# Designing a minibinder against a bacterial CPCC domain protein

The target, a bacterial cysteine-rich CPCC domain-containing protein: MVTPFVNIRGKAENGPYSCPCCGFVTLDERGNYEICPVCFWEDDGQDDHDADEVRGGPNRGLSLTEARRNFHAMGASDERRTQFVRDALPHERPSK

The starting design, an 86-residue helical minibinder: SAEELIKAMDEAIELIKNGTATEESAKEVSKKLFELLKNVDPKDVELPFTEEEAEELKKIAMKTMGEQIAAYLVQFFDTLYWFLNQ

Predicted starting complex, target first:
Amino acid sequence: MVTPFVNIRGKAENGPYSCPCCGFVTLDERGNYEICPVCFWEDDGQDDHDADEVRGGPNRGLSLTEARRNFHAMGASDERRTQFVRDALPHERPSK
Amino acid sequence: SAEELIKAMDEAIELIKNGTATEESAKEVSKKLFELLKNVDPKDVELPFTEEEAEELKKIAMKTMGEQIAAYLVQFFDTLYWFLNQ
Repeated sequence: MVTPFVNIRGKAENGPYSCPCCGFVTLDERGNYEICPVCFWEDDGQDDHDADEVRGGPNRGLSLTEARRNFHAMGASDERRTQFVRDALPHERPSK
Repeated sequence: SAEELIKAMDEAIELIKNGTATEESAKEVSKKLFELLKNVDPKDVELPFTEEEAEELKKIAMKTMGEQIAAYLVQFFDTLYWFLNQ
């Protein structure tokens, strides 16, 4: 049996979704220009398959690949955002 | 169009000055900006504010509304300024 709508810890639903930059479950939709409060990536719909592209949209000159490196190194997708981010909440942590 | 883009900028400024933005209204204004930027030549648009004025507006937003609401408006101004100065 296919588990419907599973993007989080065992509860099936249309969202919330993992942020493609930091991996925490902070997005209500994908590709809807929501800002992840944990890393400050603005979700323009990029994901693994086009992570190296610089789209020039809400994340300006950042590719998703670069944003992921920034988060790993400094806790935010962009160095100019380190004061705006917060720690993930317990329910935002991915299962497993 | 450039006219719709200017209107979006005015809406963002009004949300900040009034301090009555909700997360949904701030996101909608920001989303409208990004949809409009796809069809606007940056050379056709003049900013109605300086970078210094945009920084002031961002500080006002953070002071007058919650951080998540202010985040959308902060991103709005930063992305707009970056786009128009390419």

The site on the target combines a hydrophobic patch (Ile35, Phe40, Phe84), a strand segment (Tyr33 to Ile35) and a polar cluster (Glu42, Arg60, Arg81 and the backbone of Pro58). The binder meets it mainly with helices 2 and 4.

All structures here are modelled, and the binding outcomes are predicted from them, not measured. Each variant is made from and compared with the reference, the best design so far. Residues belong to the binder unless marked as the target's.

## Leucine in place of Glu67

What does leucine in place of Glu67, on helix 4, do to binding?

Prediction: The variant is predicted to bind better. Glutamate has no lasting contact with the target, whereas leucine rests against target Phe84, probably extending the hydrophobic interface. Leu67 joins the reference.

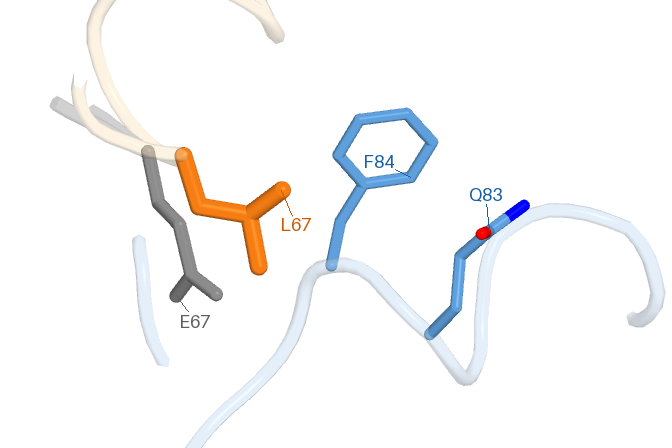
Leucine (orange) in place of Glu67 (gray), with target Gln83 and Phe84 (blue). These views use one predicted model apiece and draw its polar contacts as dashes; the text follows the consensus of the predictions, so the two can differ.

## Asparagine in place of Gln75

How does asparagine in place of Gln75, midway along helix 4, fare?

Prediction: Computed binding goes down. Glutamine touches target Ile35 and Phe40 and hydrogen-bonds across the polar cluster. Asparagine, one carbon shorter, still reaches target Phe40, Glu42 and Arg81 but loses Ile35, Pro58 and Arg60. In this setting it seems too short.

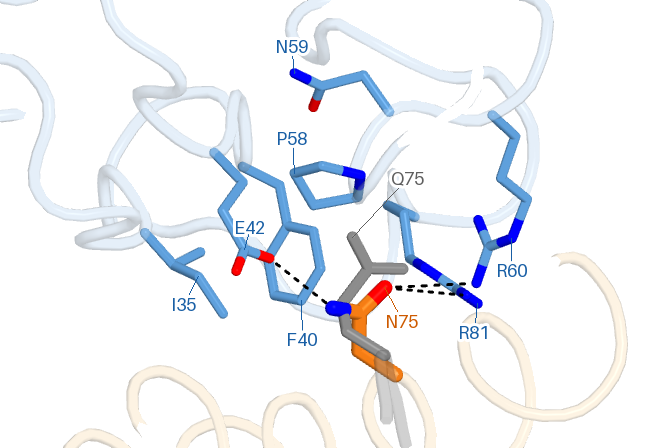
Asparagine in place of Gln75, with target Ile35, Phe40, Glu42, Pro58, Arg60 and Arg81.

## Arginine in place of Tyr72, aspartate in place of Gln75

What follows when helix 4 carries arginine in place of Tyr72 and aspartate in place of Gln75?

Prediction: The pair is computed to be unfavorable. Arg72 lacks the tyrosine's contact with target Glu34 and its hydrogen bond to the target's Ile35 backbone. Asp75 forms a salt bridge with target Arg81 but sits near the like charge of target Glu42. Either edit could be responsible.

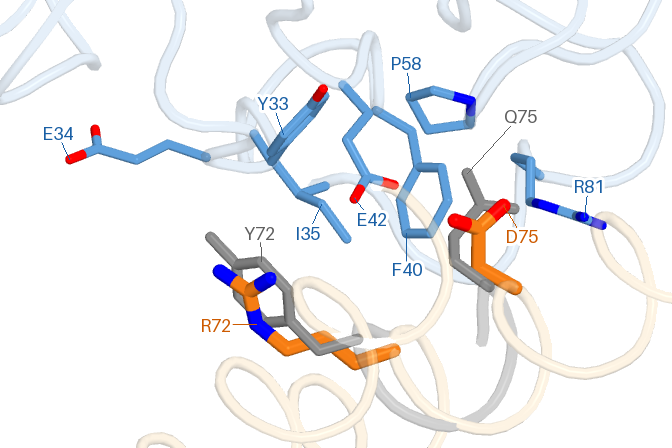
Arginine in place of Tyr72 and aspartate in place of Gln75, with target Glu34, Ile35, Glu42 and Arg81.

## Tryptophan in place of Phe34

Does tryptophan in place of Phe34, on helix 2, change binding?

Prediction: Computed binding stays about level, and the reference stands. Both rings lie against target Tyr33 and Pro58. The larger one exchanges target Glu42 for Gly57, apparently an even trade.

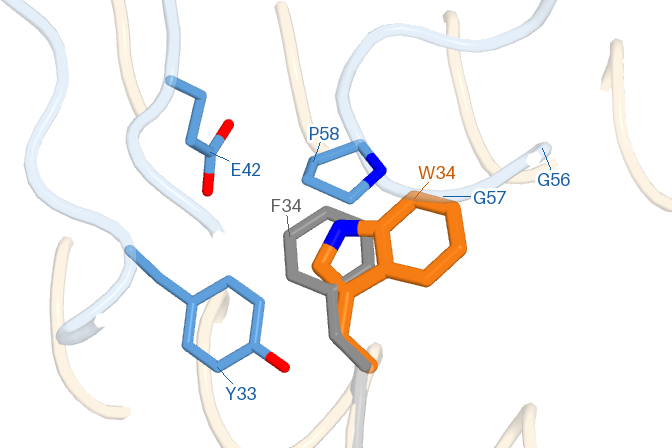
Tryptophan in place of Phe34, with target Tyr33, Glu42, Gly57 and Pro58.

## Glutamate in place of Ile6, asparagine in place of Gln75

What about glutamate in place of Ile6, on helix 1, with asparagine in place of Gln75?

Prediction: This variant is less likely to bind, by the model. Neither residue at position 6 engages the target. Asn75 keeps only target Phe40 and Glu42 from glutamine's partners, so lost contacts here are again a plausible cause.

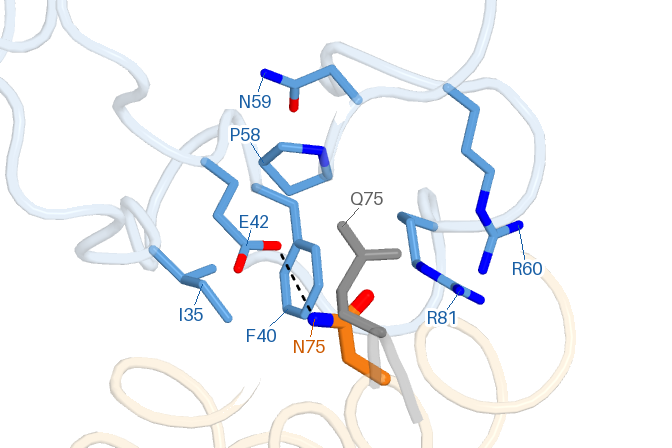
Asparagine in place of Gln75, with target Phe40, Glu42, Arg60 and Arg81.

## Valine in place of Tyr72

How does the design respond to valine in place of Tyr72?

Prediction: It is predicted to bind far worse. Valine still touches target Ile35 but cannot hydrogen-bond to its backbone and no longer reaches target Glu34. Lys27 and Gln68 also lose their hold on this strand, suggesting that the tyrosine supports neighboring contacts.

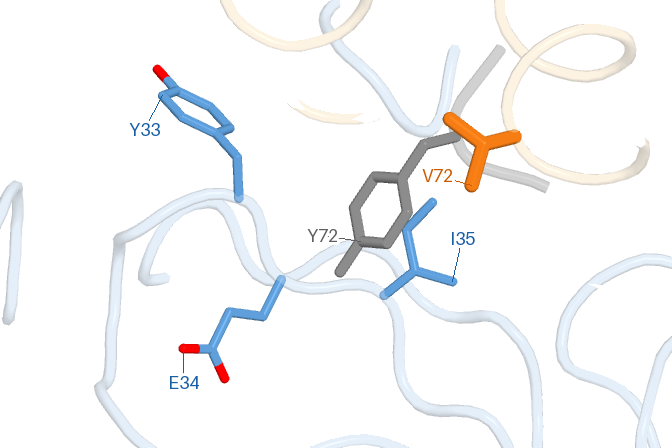
Valine in place of Tyr72, with target Tyr33, Glu34 and Ile35.

## Tyrosine in place of Gln75

What is the effect of tyrosine in place of Gln75?

Prediction: The edit is computed to be unfavorable. Tyrosine preserves the packing against target Ile35 and Phe40 and the hydrogen bonds to target Glu42 and Pro58, but loses those to target Arg60 and Arg81. Its hydroxyl seems an incomplete substitute for an amide, with its separate donor and acceptor.

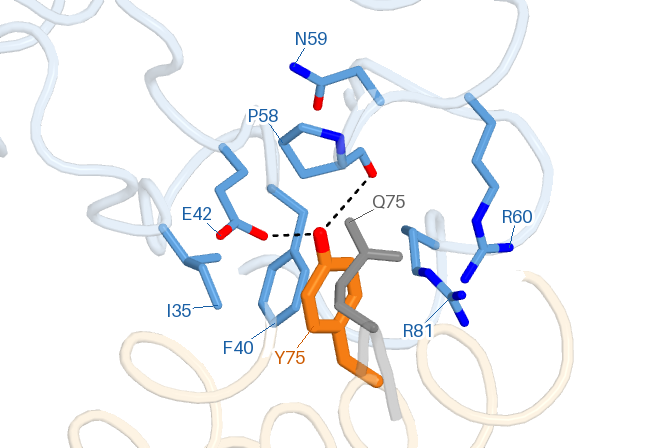
Tyrosine in place of Gln75, with target Ile35, Phe40, Glu42, Arg60 and Arg81.

## Lysine in place of Ala71, asparagine in place of Gln75

What happens with lysine in place of Ala71 and, one helical turn away, asparagine in place of Gln75?

Prediction: Computed binding goes up sharply, and both edits enter the reference. Lys71 keeps alanine's contacts with target Phe40 and Phe84 and adds target Ile35, probably through its long hydrocarbon stem. Asn75 now hydrogen-bonds across the whole polar cluster, and Gln68 shifts its hydrogen bond from the backbone of target Ile35 to that of target Phe84.

Since asparagine alone is computed to be unfavorable, lysine makes the difference in this pairing, perhaps by reseating the helix. Its effect alongside glutamine is untested.

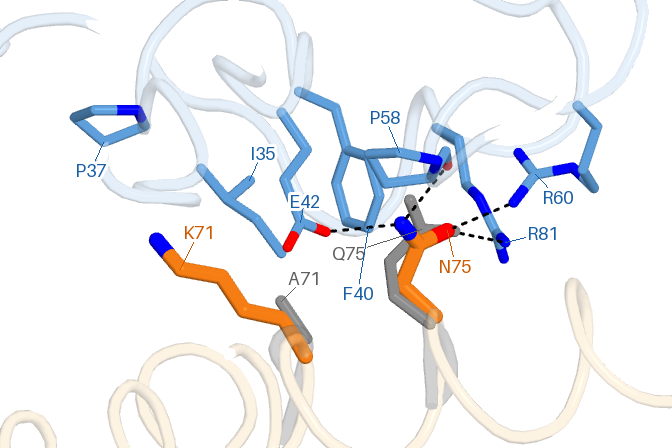
Lysine in place of Ala71 and asparagine in place of Gln75, with target Ile35, Phe40, Glu42, Arg60 and Arg81.

## Glutamate in place of Asp10, tyrosine in place of Phe34

How does glutamate in place of Asp10, on helix 1, combine with tyrosine in place of Phe34?

Prediction: The variant is predicted to bind about as well, and neither edit is kept. Position 10 makes no steady target contact either way. Tyr34 adds a contact with target Glu42, while Asn75 loses its bond to the target's Pro58 backbone. The changes may cancel.

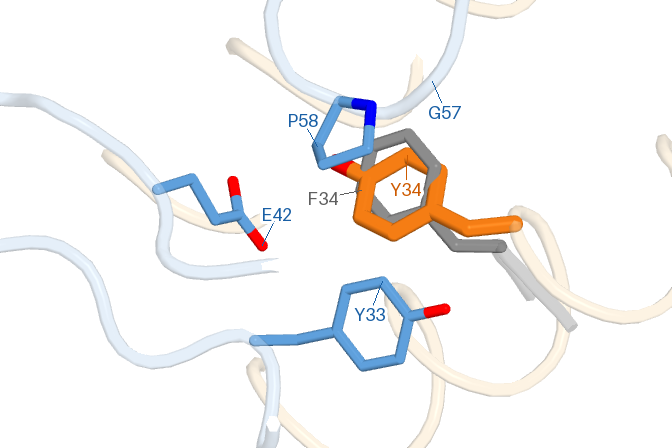
Tyrosine in place of Phe34, with target Tyr33, Glu42 and Pro58.

## Tyrosine in place of Phe34, proline in place of Gly66

What if tyrosine in place of Phe34 comes with proline in place of Gly66, in the loop before helix 4?

Prediction: Computed binding is essentially unchanged, so the reference stays. Tyr34 again adds target Glu42, and proline, like glycine, stays clear of the target. Gln68 and Lys71 lose target Phe84, possibly offsetting new contacts between helix 2 and target Tyr33.

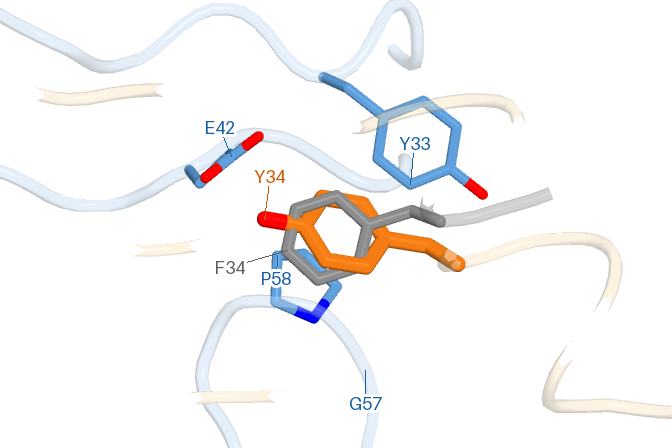
Tyrosine in place of Phe34, with target Tyr33, Glu42, Gly57 and Pro58.

## Phenylalanine in place of Lys71, methionine in place of Tyr72

How do phenylalanine in place of Lys71 and methionine in place of Tyr72 fare together?

Prediction: The variant is far less likely to bind, by the model. Phe71 keeps target Phe40 and Phe84 but trades target Ile35 for Arg81. Met72, like valine before it, loses target Glu34 and the hydrogen bond to the target's Ile35 backbone. Hydrophobicity alone seems insufficient, though the edits' effects cannot be separated.

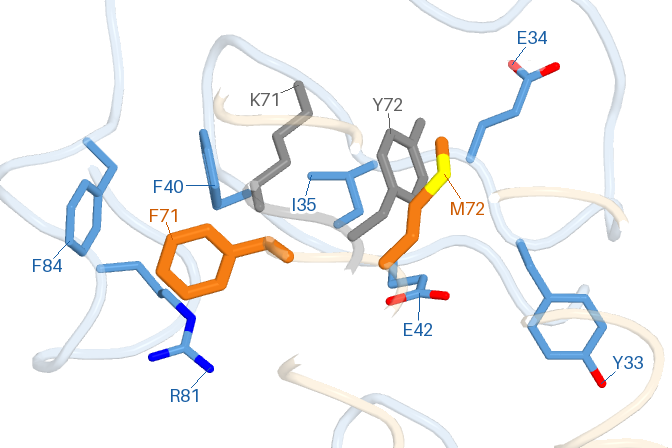
Phenylalanine in place of Lys71 and methionine in place of Tyr72, with target Glu34, Ile35, Phe40, Arg81 and Phe84.

## Leucine in place of Ile60, proline in place of Gly66

What comes of leucine in place of Ile60, on helix 3, plus proline in place of Gly66?

Prediction: Computed binding goes down. Neither position has a steady target contact before or after, so direct contacts do not explain this. The effect may be indirect, since Gln68 and Lys71 lose target Phe84 and Asn75 loses target Pro58.

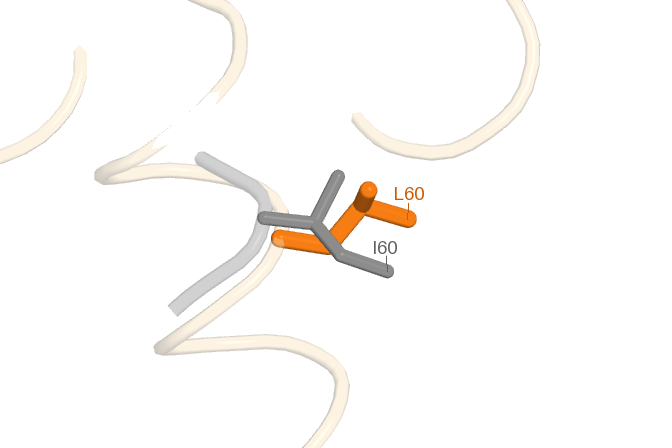
Leucine in place of Ile60, with no target residue near enough to show.

## Arginine in place of Phe34 and of Asn75

What does arginine in place of both Phe34 and Asn75 do?

Prediction: The pair is computed to be strongly unfavorable. Each arginine gains a salt bridge with target Glu42, but position 75 gives up its hydrogen bonds to target Arg60 and Arg81, and Thr79 loses its bond to target Arg60. Added positive charge may suit this arginine-lined region poorly, although neither edit is tested alone.

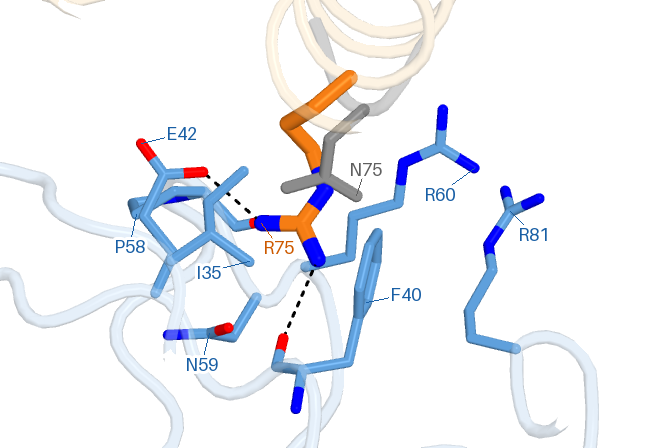
Arginine in place of Asn75, with target Phe40, Glu42, Arg60 and Arg81.

## Tryptophan in place of Asn75

Where does tryptophan in place of Asn75 leave the design?

Prediction: It is predicted to bind much worse. The ring presses against target Phe40, Pro58, Arg60 and Arg81, but of asparagine's hydrogen bonds only that to the target's Pro58 backbone survives. Met62, Gln68 and Lys71 all lose target Phe84, suggesting that the bulk displaces the binder.

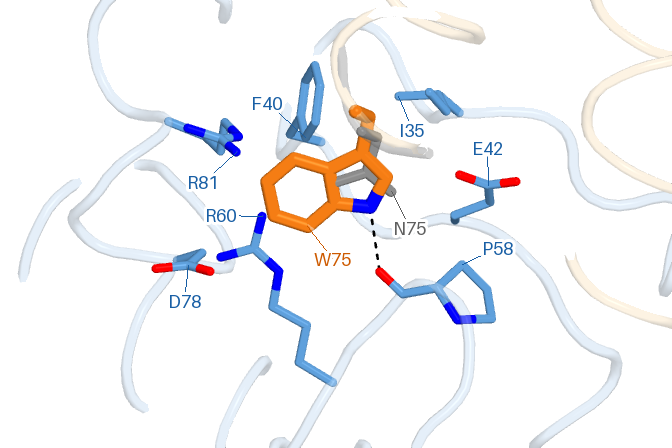
Tryptophan in place of Asn75, with target Phe40, Pro58, Arg60 and Arg81.

## Glycine in place of Asn75

What results from glycine in place of Asn75?

Prediction: Computed binding goes down steeply. Glycine only grazes target Arg81, losing asparagine's hydrogen bonds and its contact with target Phe40. The polar cluster probably lacks a partner, and glycine may also loosen the helix.

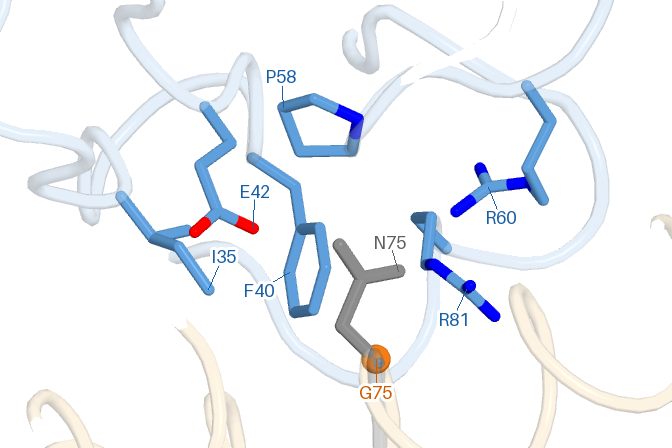
Glycine in place of Asn75, with target Phe40, Glu42, Arg60 and Arg81.

## Methionine in place of Phe34, isoleucine in place of Gln68

How does methionine in place of Phe34 fare with isoleucine in place of Gln68, early in helix 4?

Prediction: The variant is much less likely to bind, by the model. Met34 retains target Tyr33 and Pro58. The Ile68 side chain cannot make glutamine's hydrogen bond to the target's Phe84 backbone, and Lys71 also loses that residue. This hints at position 68 without isolating it.

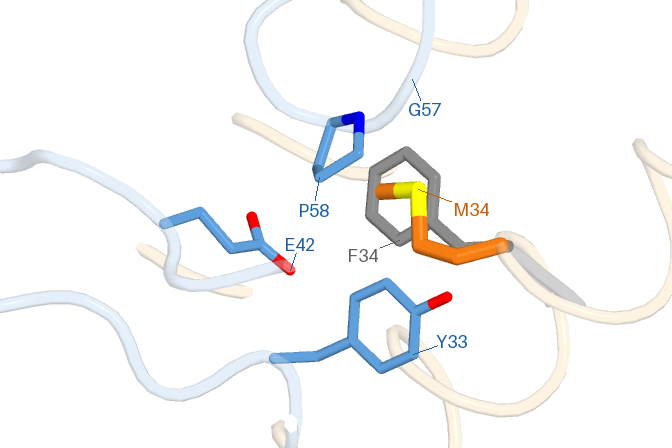
Methionine in place of Phe34, with target Tyr33, Glu42 and Pro58.

## The final design

The best design carries leucine in place of Glu67, lysine in place of Ala71 and asparagine in place of Gln75. It is predicted to bind far better than the start, and its interface is modelled with confidence.

Its sequence: SAEELIKAMDEAIELIKNGTATEESAKEVSKKLFELLKNVDPKDVELPFTEEEAEELKKIAMKTMGLQIAKYLVNFFDTLYWFLNQ

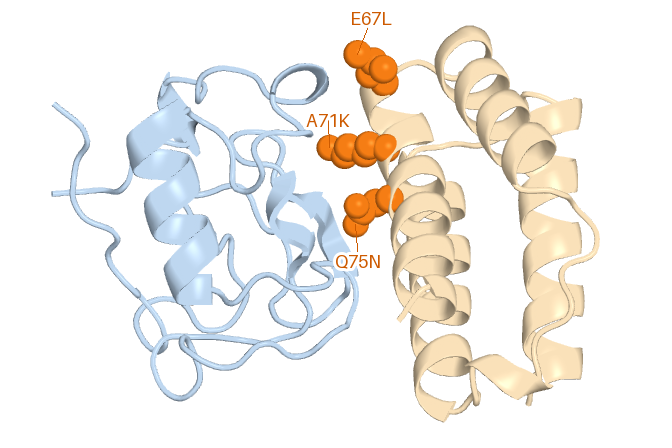
The final complex, with the target pale blue, the binder pale orange and the side chains that differ from the start as orange spheres.

## What this target wants from a binder

The predictions favor covering the target's hydrophobic patch from helix 4, with nonpolar leucine at 67 and long-stemmed lysine at 71. At 72 they favor tyrosine, which both packs against the target's strand and hydrogen-bonds to it. At 75 they favor a neutral amide that spans the polar cluster: glutamine beside Ala71 or, better, asparagine beside Lys71. A hydrogen-bonding side chain at 68 probably helps too.

On helix 2, position 34 tolerates different aromatic rings against target Tyr33 and Pro58. Asp78 pairs with target Arg81, and Thr79 and Trp82 meet target Arg60, though no variant tests these positions.

The predictions argue against replacing Tyr72, against charged or aromatic residues or glycine at 75, and against judging an edit without its neighbors.